The surface of thioredoxin that this nanobody covered was made mostly of loops: one carrying an exposed tryptophan beside the redox-active cysteine pair, and others running close by, with a helix and a strand at the margins. Every structure and every effect on binding described here was a computer prediction, and none was measured.

Target sequence: MSVQSIKEDAFEEEVINSSIPVLIDFWAEWCGPCKEIAPILEEISNEMENKIKIIKINIDENPNIPNQYSVQSIPTLIIFKKGQPIATKVGNAIKSELLTWIETSI

Starting binder sequence: QVQLVESGGGLVQPGGSLRLSCAASGFTFSTETDYLMGWFRQAPGQGLEAVAAIELRDGTIYYADSVKGRFTISRDNSKNTLYLQMNSLRAEDTAVYYCAALRLTNGTYYLNNNYWGQGTLVTVSS

Predicted starting complex, target first:
Amino acid sequence: MSVQSIKEDAFEEEVINSSIPVLIDFWAEWCGPCKEIAPILEEISNEMENKIKIIKINIDENPNIPNQYSVQSIPTLIIFKKGQPIATKVGNAIKSELLTWIETSI
Amino acid sequence: QVQLVESGGGLVQPGGSLRLSCAASGFTFSTETDYLMGWFRQAPGQGLEAVAAIELRDGTIYYADSVKGRFTISRDNSKNTLYLQMNSLRAEDTAVYYCAALRLTNGTYYLNNNYWGQGTLVTVSS
Repeated sequence: MSVQSIKEDAFEEEVINSSIPVLIDFWAEWCGPCKEIAPILEEISNEMENKIKIIKINIDENPNIPNQYSVQSIPTLIIFKKGQPIATKVGNAIKSELLTWIETSI
Repeated sequence: QVQLVESGGGLVQPGGSLRLSCAASGFTFSTETDYLMGWFRQAPGQGLEAVAAIELRDGTIYYADSVKGRFTISRDNSKNTLYLQMNSLRAEDTAVYYCAALRLTNGTYYLNNNYWGQGTLVTVSS
């Protein structure tokens, strides 16, 4: 499953109402480290299909959700479960770190 | 005390060119290398779009797909000035253009404590 880019008007349906945990990647087009992590998230999304849904939100195009959840830097990953943020990871990371963080959070 | 001042905007016909400048004061491009300098634009009723950016440390450049081949970002460290050369301008390039300095630390761009200019209007109209 490829990582879906969503806009703020889809947030309730795609994140709040999701029946499985949702990992949100907050990113921007100009953010080099964000682009390094993107292909890793695509790999994880395929490997963990049905265990976690991975989406991305462009912070330039969608400023309100990042502000609502106190996103102060990018890349930032937030896991939502049952409509609530349960874990946050800030900064660049390698795949093994991301997998461990996801598995221990969900 | 950090200031970014844009200039060079104006009215231009489609196919024309403009050069935007962003004069920085209160920090120095050659010593404050933990920043990305960028041009962002906002058209009426639209969100903010990143147009072009350059990392001060190593000169890595980003361009939006919509401007590749037409716009060139550059800097002059001796003048502490960022430039955007805009060629082959189109009506959809009409926007207020902002210069910004965005801080990078440990592989993370921070969204607060960044510096923004006041903006300069570019209008592309026949």

Residues are numbered sequentially along each chain, without an antibody numbering scheme. In the starting model, target W30 was surrounded by the binder's framework residues F40 and A50, CDR2 residue Y62, and CDR3 residues L102 and Y109. Binder residues 108 to 111 lay along the target loop around S73, with backbone hydrogen bonds from binder Y109 to target I74 and from binder L111 to target Q72. Each step was made on the best design so far, called the template, and was judged against it.

With L102->W in CDR3, the binder's predicted hold on the target loosened. The leucine had rested against target W30, whereas the tryptophan variant could not be placed with confidence. A double ring may have been too bulky here, but there was no reliable structure to confirm it. The starting design remained the template.

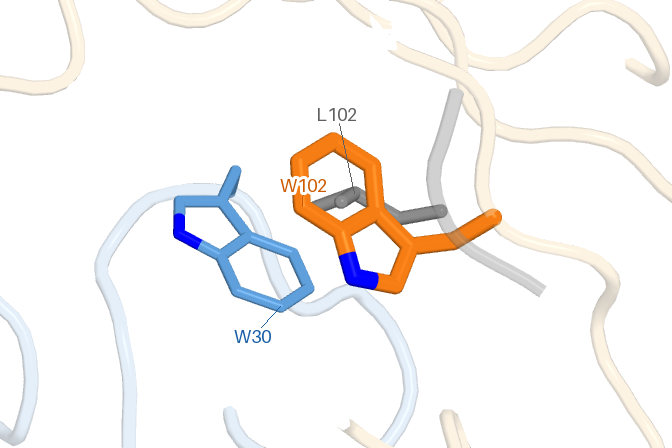
Binder mutation L102->W beside target W30, with the old side chain in gray, the new one in orange and the target in blue. These views use one predicted model apiece and draw its polar contacts as dashes; the text goes by what most predictions agree on, which may be fewer bonds.

The computed effect of L102->D on binding was roughly neutral. The short, charged aspartate only grazed target W30, while binder L111 picked up a contact with that ring. This may have compensated for the packing lost with the leucine. The template kept L102.

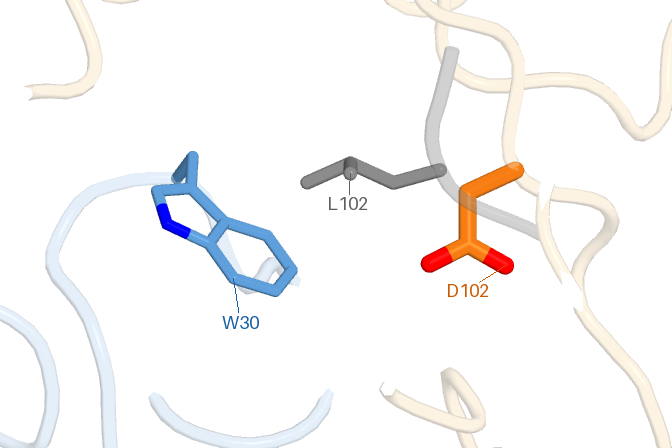
Binder mutation L102->D beside target W30.

The N112->E variant was predicted to keep about the affinity of the template. The asparagine in CDR3 had only brushed target Q72, and glutamate did the same. Its extra length and negative charge apparently found no partner, and it was not carried forward.

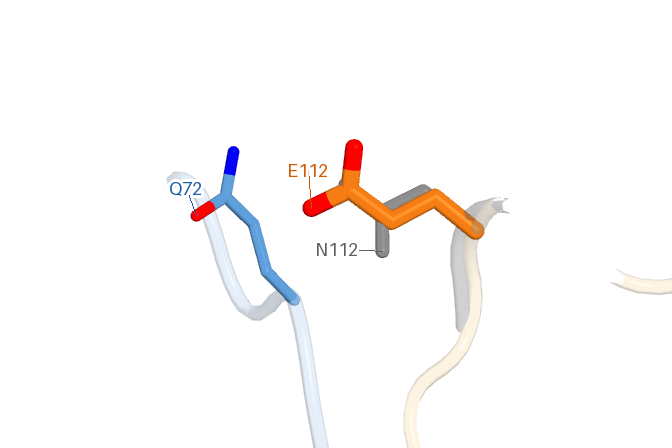
Binder mutation N112->E near target Q72.

For T108->R together with N112->D, predicted binding moved in neither direction. Arginine lay against target S73 as threonine had, and aspartate gave up the faint contact with target Q72. Neither new charge gained a partner on the target, and neither mutation was kept.

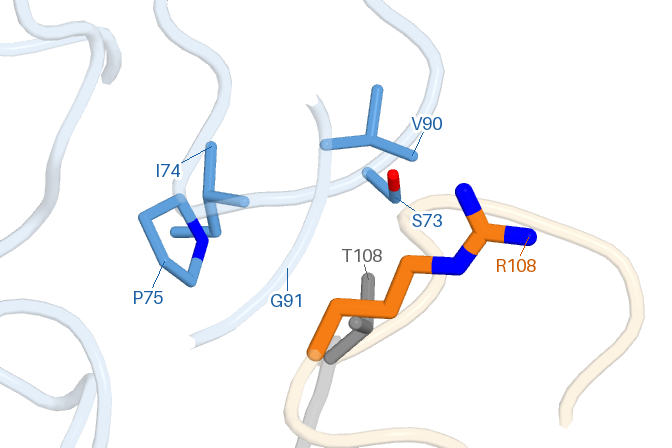
Binder mutation T108->R with target S73, I74, P75, V90 and G91.

When G107->F was tried, modelled binding held steady. Glycine had been in glancing contact with target P33, I74, P75 and N92, and the phenylalanine settled against P33. Aromatic rings often stack well on proline, but this added contact brought no evident benefit, so the template kept its glycine.

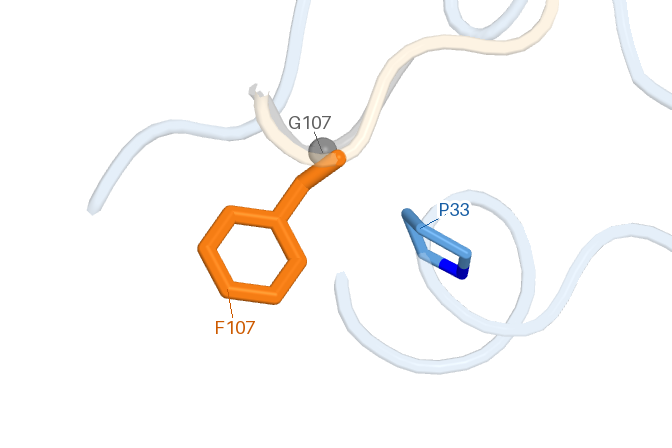
Binder mutation G107->F beside target P33.

With T108->I, the binder's predicted grip tightened. Threonine had leaned on target S73, whereas isoleucine packed against target V90 and G91. Both side chains branch at the beta carbon, but isoleucine is larger and has no hydroxyl. It probably suited the nonpolar patch formed by a valine and a glycine, whose lack of a side chain allows a close approach. This variant became the template.

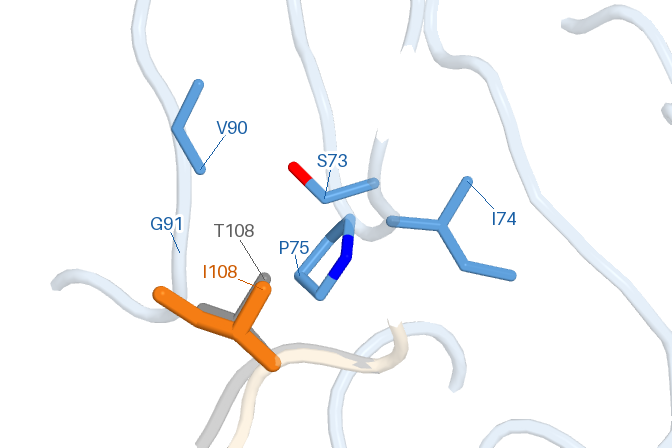
Binder mutation T108->I with target S73, I74, P75, V90 and G91.

Judged against that template, I108->T with N112->D reduced predicted binding. The restored threonine only skimmed target S73, I74, V90 and G91, and binder position 112 stayed at the fringe of target Q72. Losing the isoleucine's packing was the likelier cause, since the previous step had isolated its benefit, though the aspartate could have contributed. The template kept I108 and N112.

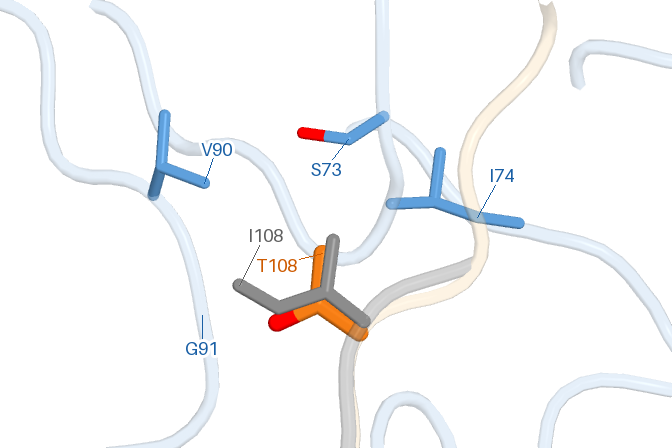
Binder mutation I108->T with target S73, I74, V90 and G91.

The L111->Y variant was predicted to lose affinity. The leucine had nestled among target I59, V71, Q72, S73 and I74. Tyrosine preserved the backbone hydrogen bond to Q72, still touched I59 and Q72, and reached target W30, but it no longer packed against V71, S73 or I74. A long, flat ring seemed to fit this part of the loop less well than a branched aliphatic side chain, and L111 stayed.

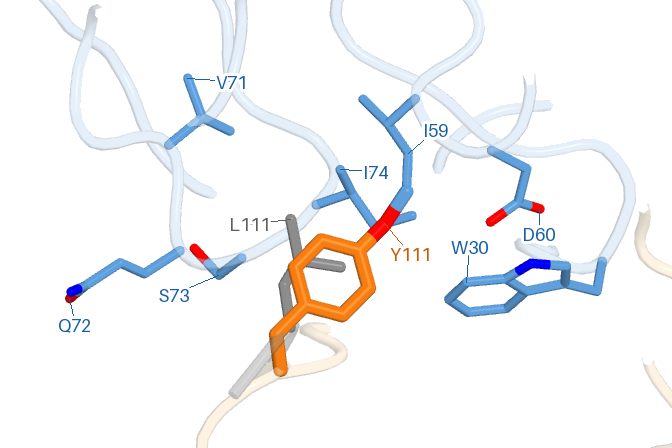
Binder mutation L111->Y with target W30, I59, D60 and V71 to I74.

For F29->L together with L102->Y, the direction of predicted binding was upward. Binder position 29, in CDR1, had no lasting contact with the target before or after. Tyrosine at 102 packed against target W30 as leucine had, while binder A50 lost its contact with that ring. Aromatic packing may have helped, or the CDR1 change may have acted indirectly, but the step could not separate them. Both mutations entered the template.

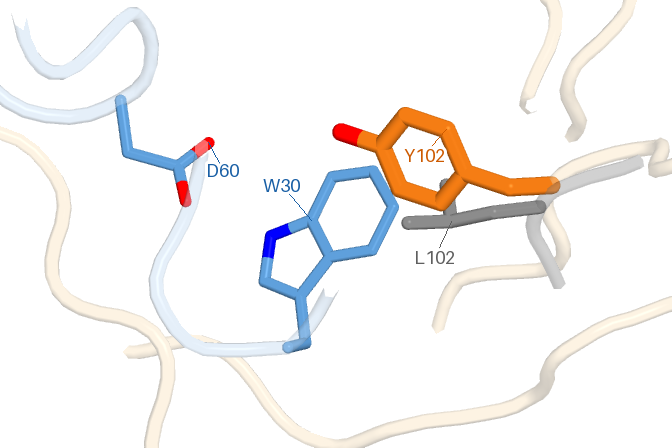
Binder mutation L102->Y with target W30 and D60.

When Y109->N was tried, modelled binding dropped sharply. The tyrosine had spanned target W30, C31 and P33 while its backbone bonded to target I74. With asparagine, no dependable arrangement of the complex emerged. Asparagine could in principle make the same backbone bond, so the loss suggested that the ring's broad packing helped seat this stretch of CDR3. Y109 was retained.

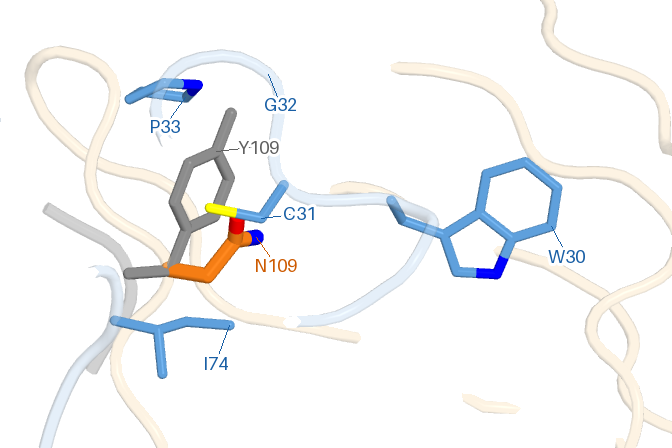
Binder mutation Y109->N with target W30, C31, G32, P33 and I74.

With Y62->W and G107->S, the binder's computed hold weakened. Tryptophan kept the tyrosine's packing on target E29 and W30 and added a hydrogen bond to the E29 backbone. Serine lay against target P33, which glycine had only brushed. These apparent gains did not explain the result, and the cost could not be assigned to either mutation. Both were set aside.

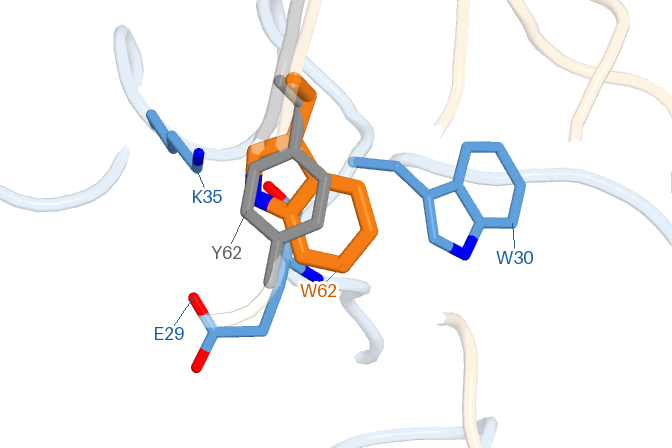
Binder mutation Y62->W with target E29, W30 and K35.

The combined effect of Y62->H and Y109->F was a reduction in predicted binding. Histidine stayed on target W30 and formed a hydrogen bond to its backbone, but lost the packing against target E29. Phenylalanine reproduced the contacts of binder Y109, including the backbone bond to target I74. Either the smaller ring at 62 or the missing hydroxyl at 109 could have mattered, and the template kept both tyrosines.

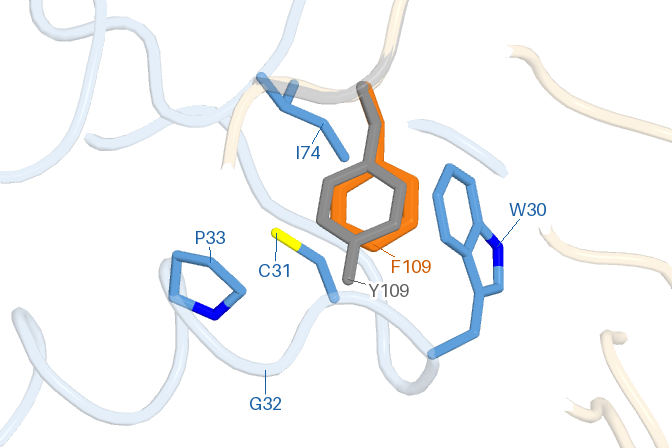
Binder mutation Y109->F with target W30, C31, G32, P33 and I74.

The Y102->I variant was predicted to gain affinity. Isoleucine packed against target W30 as the tyrosine had, and binder A50 regained its contact with the same ring. A compact nonpolar side chain may have let the tryptophan sit closer to the binder's framework. That was at most a partial explanation, since the original leucine had allowed the A50 contact too. I102 joined L29 and I108 in the template.

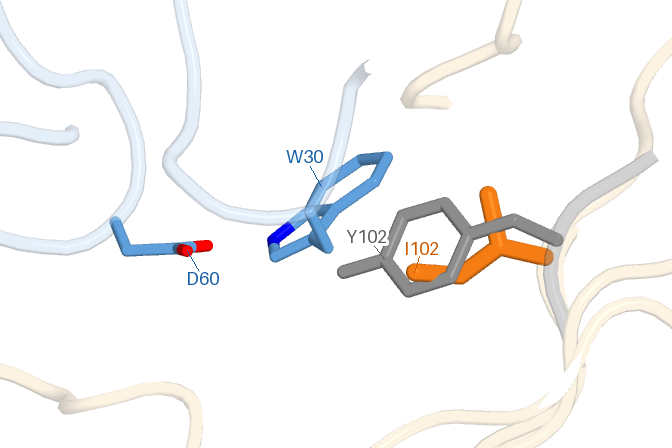
Binder mutation Y102->I with target W30 and D60.

For L104->Q, computed binding moved upward. Neither side chain at this CDR3 position made a sustained contact with the target, so the interface offered no direct explanation. A polar glutamine might have been more comfortable in solvent or influenced the shape of the loop, but that was conjecture. Q104 was carried forward.

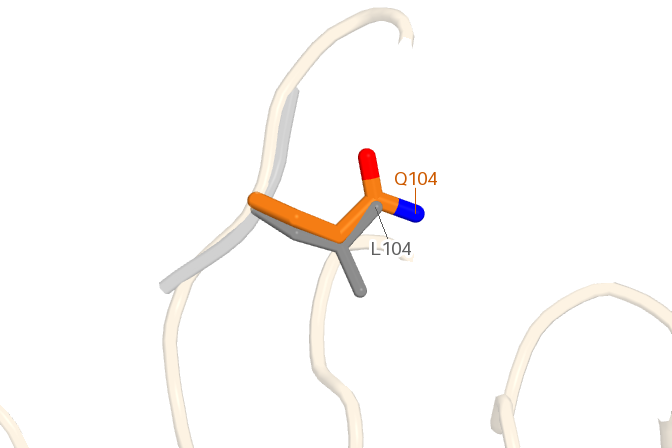
Binder mutation L104->Q, with no target residue close enough to be drawn.

When Y109->H and Y110->N were tried together, predicted binding fell steeply. Binder Y109 had covered target W30, C31 and P33, and binder Y110 had rested on target S73. The variant gave no trustworthy binding geometry. Two smaller, more polar side chains probably removed much of the packing around the backbone hydrogen bonds, although their separate shares were unknown. The template was left as it was.

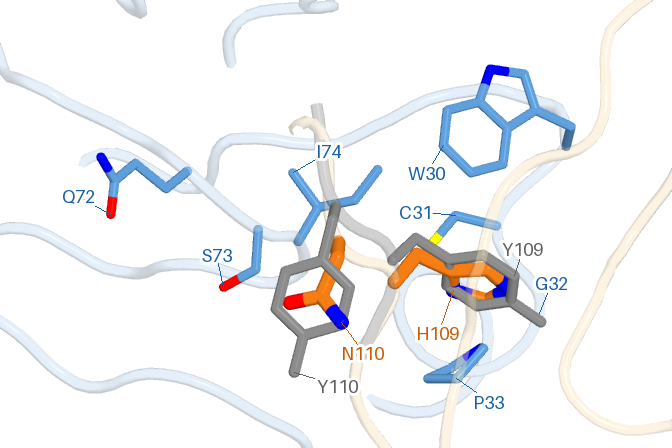
Binder mutations Y109->H and Y110->N with target W30 to P33 and Q72 to I74.

With T28->S and E32->D, the binder's predicted hold was essentially unchanged. Each mutation trimmed a CDR1 side chain while preserving its chemistry, and neither position engaged the target consistently in either form. They were not adopted.

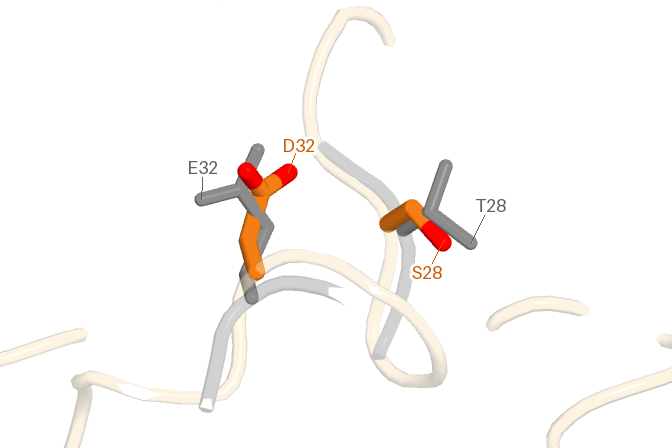
Binder mutations T28->S and E32->D, with no target residue near enough to be drawn.

The modelled effect of T60->S on binding was neutral. This CDR2 position had no persistent contact with the target as threonine or as serine, so the lost methyl group presumably took nothing from the interface. The template kept T60.

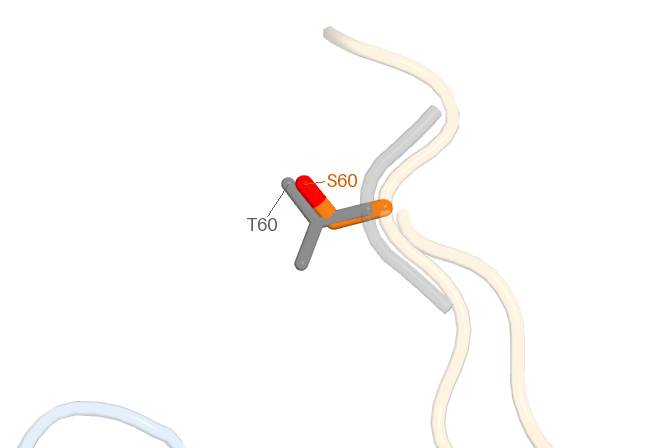
Binder mutation T60->S, with no target residue close enough to appear.

The best design overall was the template reached with L104->Q. It differed from the start by F29->L, L102->I, L104->Q and T108->I, and its predicted binding was far better, with a confidently modelled interface.

Final binder sequence: QVQLVESGGGLVQPGGSLRLSCAASGFTLSTETDYLMGWFRQAPGQGLEAVAAIELRDGTIYYADSVKGRFTISRDNSKNTLYLQMNSLRAEDTAVYYCAAIRQTNGIYYLNNNYWGQGTLVTVSS

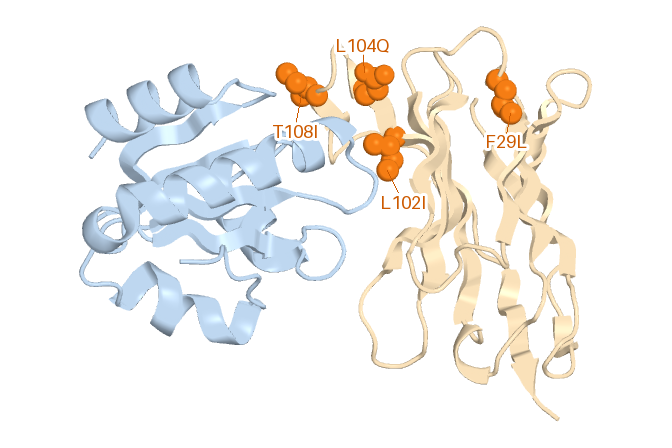
The whole final complex, with the target in pale blue, the binder in pale orange and the side chains that differ from the start as orange spheres.

The predictions favored a binder that enclosed target W30 in nonpolar and aromatic side chains. In the final model these were binder L36, F40, A50, Y62, I102 and Y109, with F40 also touching target D60. Compact, branched isoleucine fared best at binder position 102, although aspartate had been tolerated in place of leucine. Tyrosine remained the preferred residue at 62, against target E29 and W30, and at 109, across target W30, C31 and P33.

They also favored a CDR3 lying along the neighboring target loop, with backbone hydrogen bonds from binder 109 to target I74 and from binder 111 to target Q72. Around those bonds, the best arrangement had an aliphatic isoleucine at 108 against target V90 and G91, tyrosine at 110 on target S73, and leucine at 111 against target V71 to I74. Away from the contact surface, glutamine was preferred to leucine at binder 104, while L29 was never tested alone.

The changes most disfavored in the predictions were asparagine at binder 109 and the joint replacement of Y109 and Y110 by smaller polar residues. Tryptophan at 102 and tyrosine at 111 also cost predicted affinity, as did both paired mutations that replaced Y62. New charges at 108 and 112 brought no computed gain, and an extra contact or hydrogen bond was not in itself a sign of better predicted binding.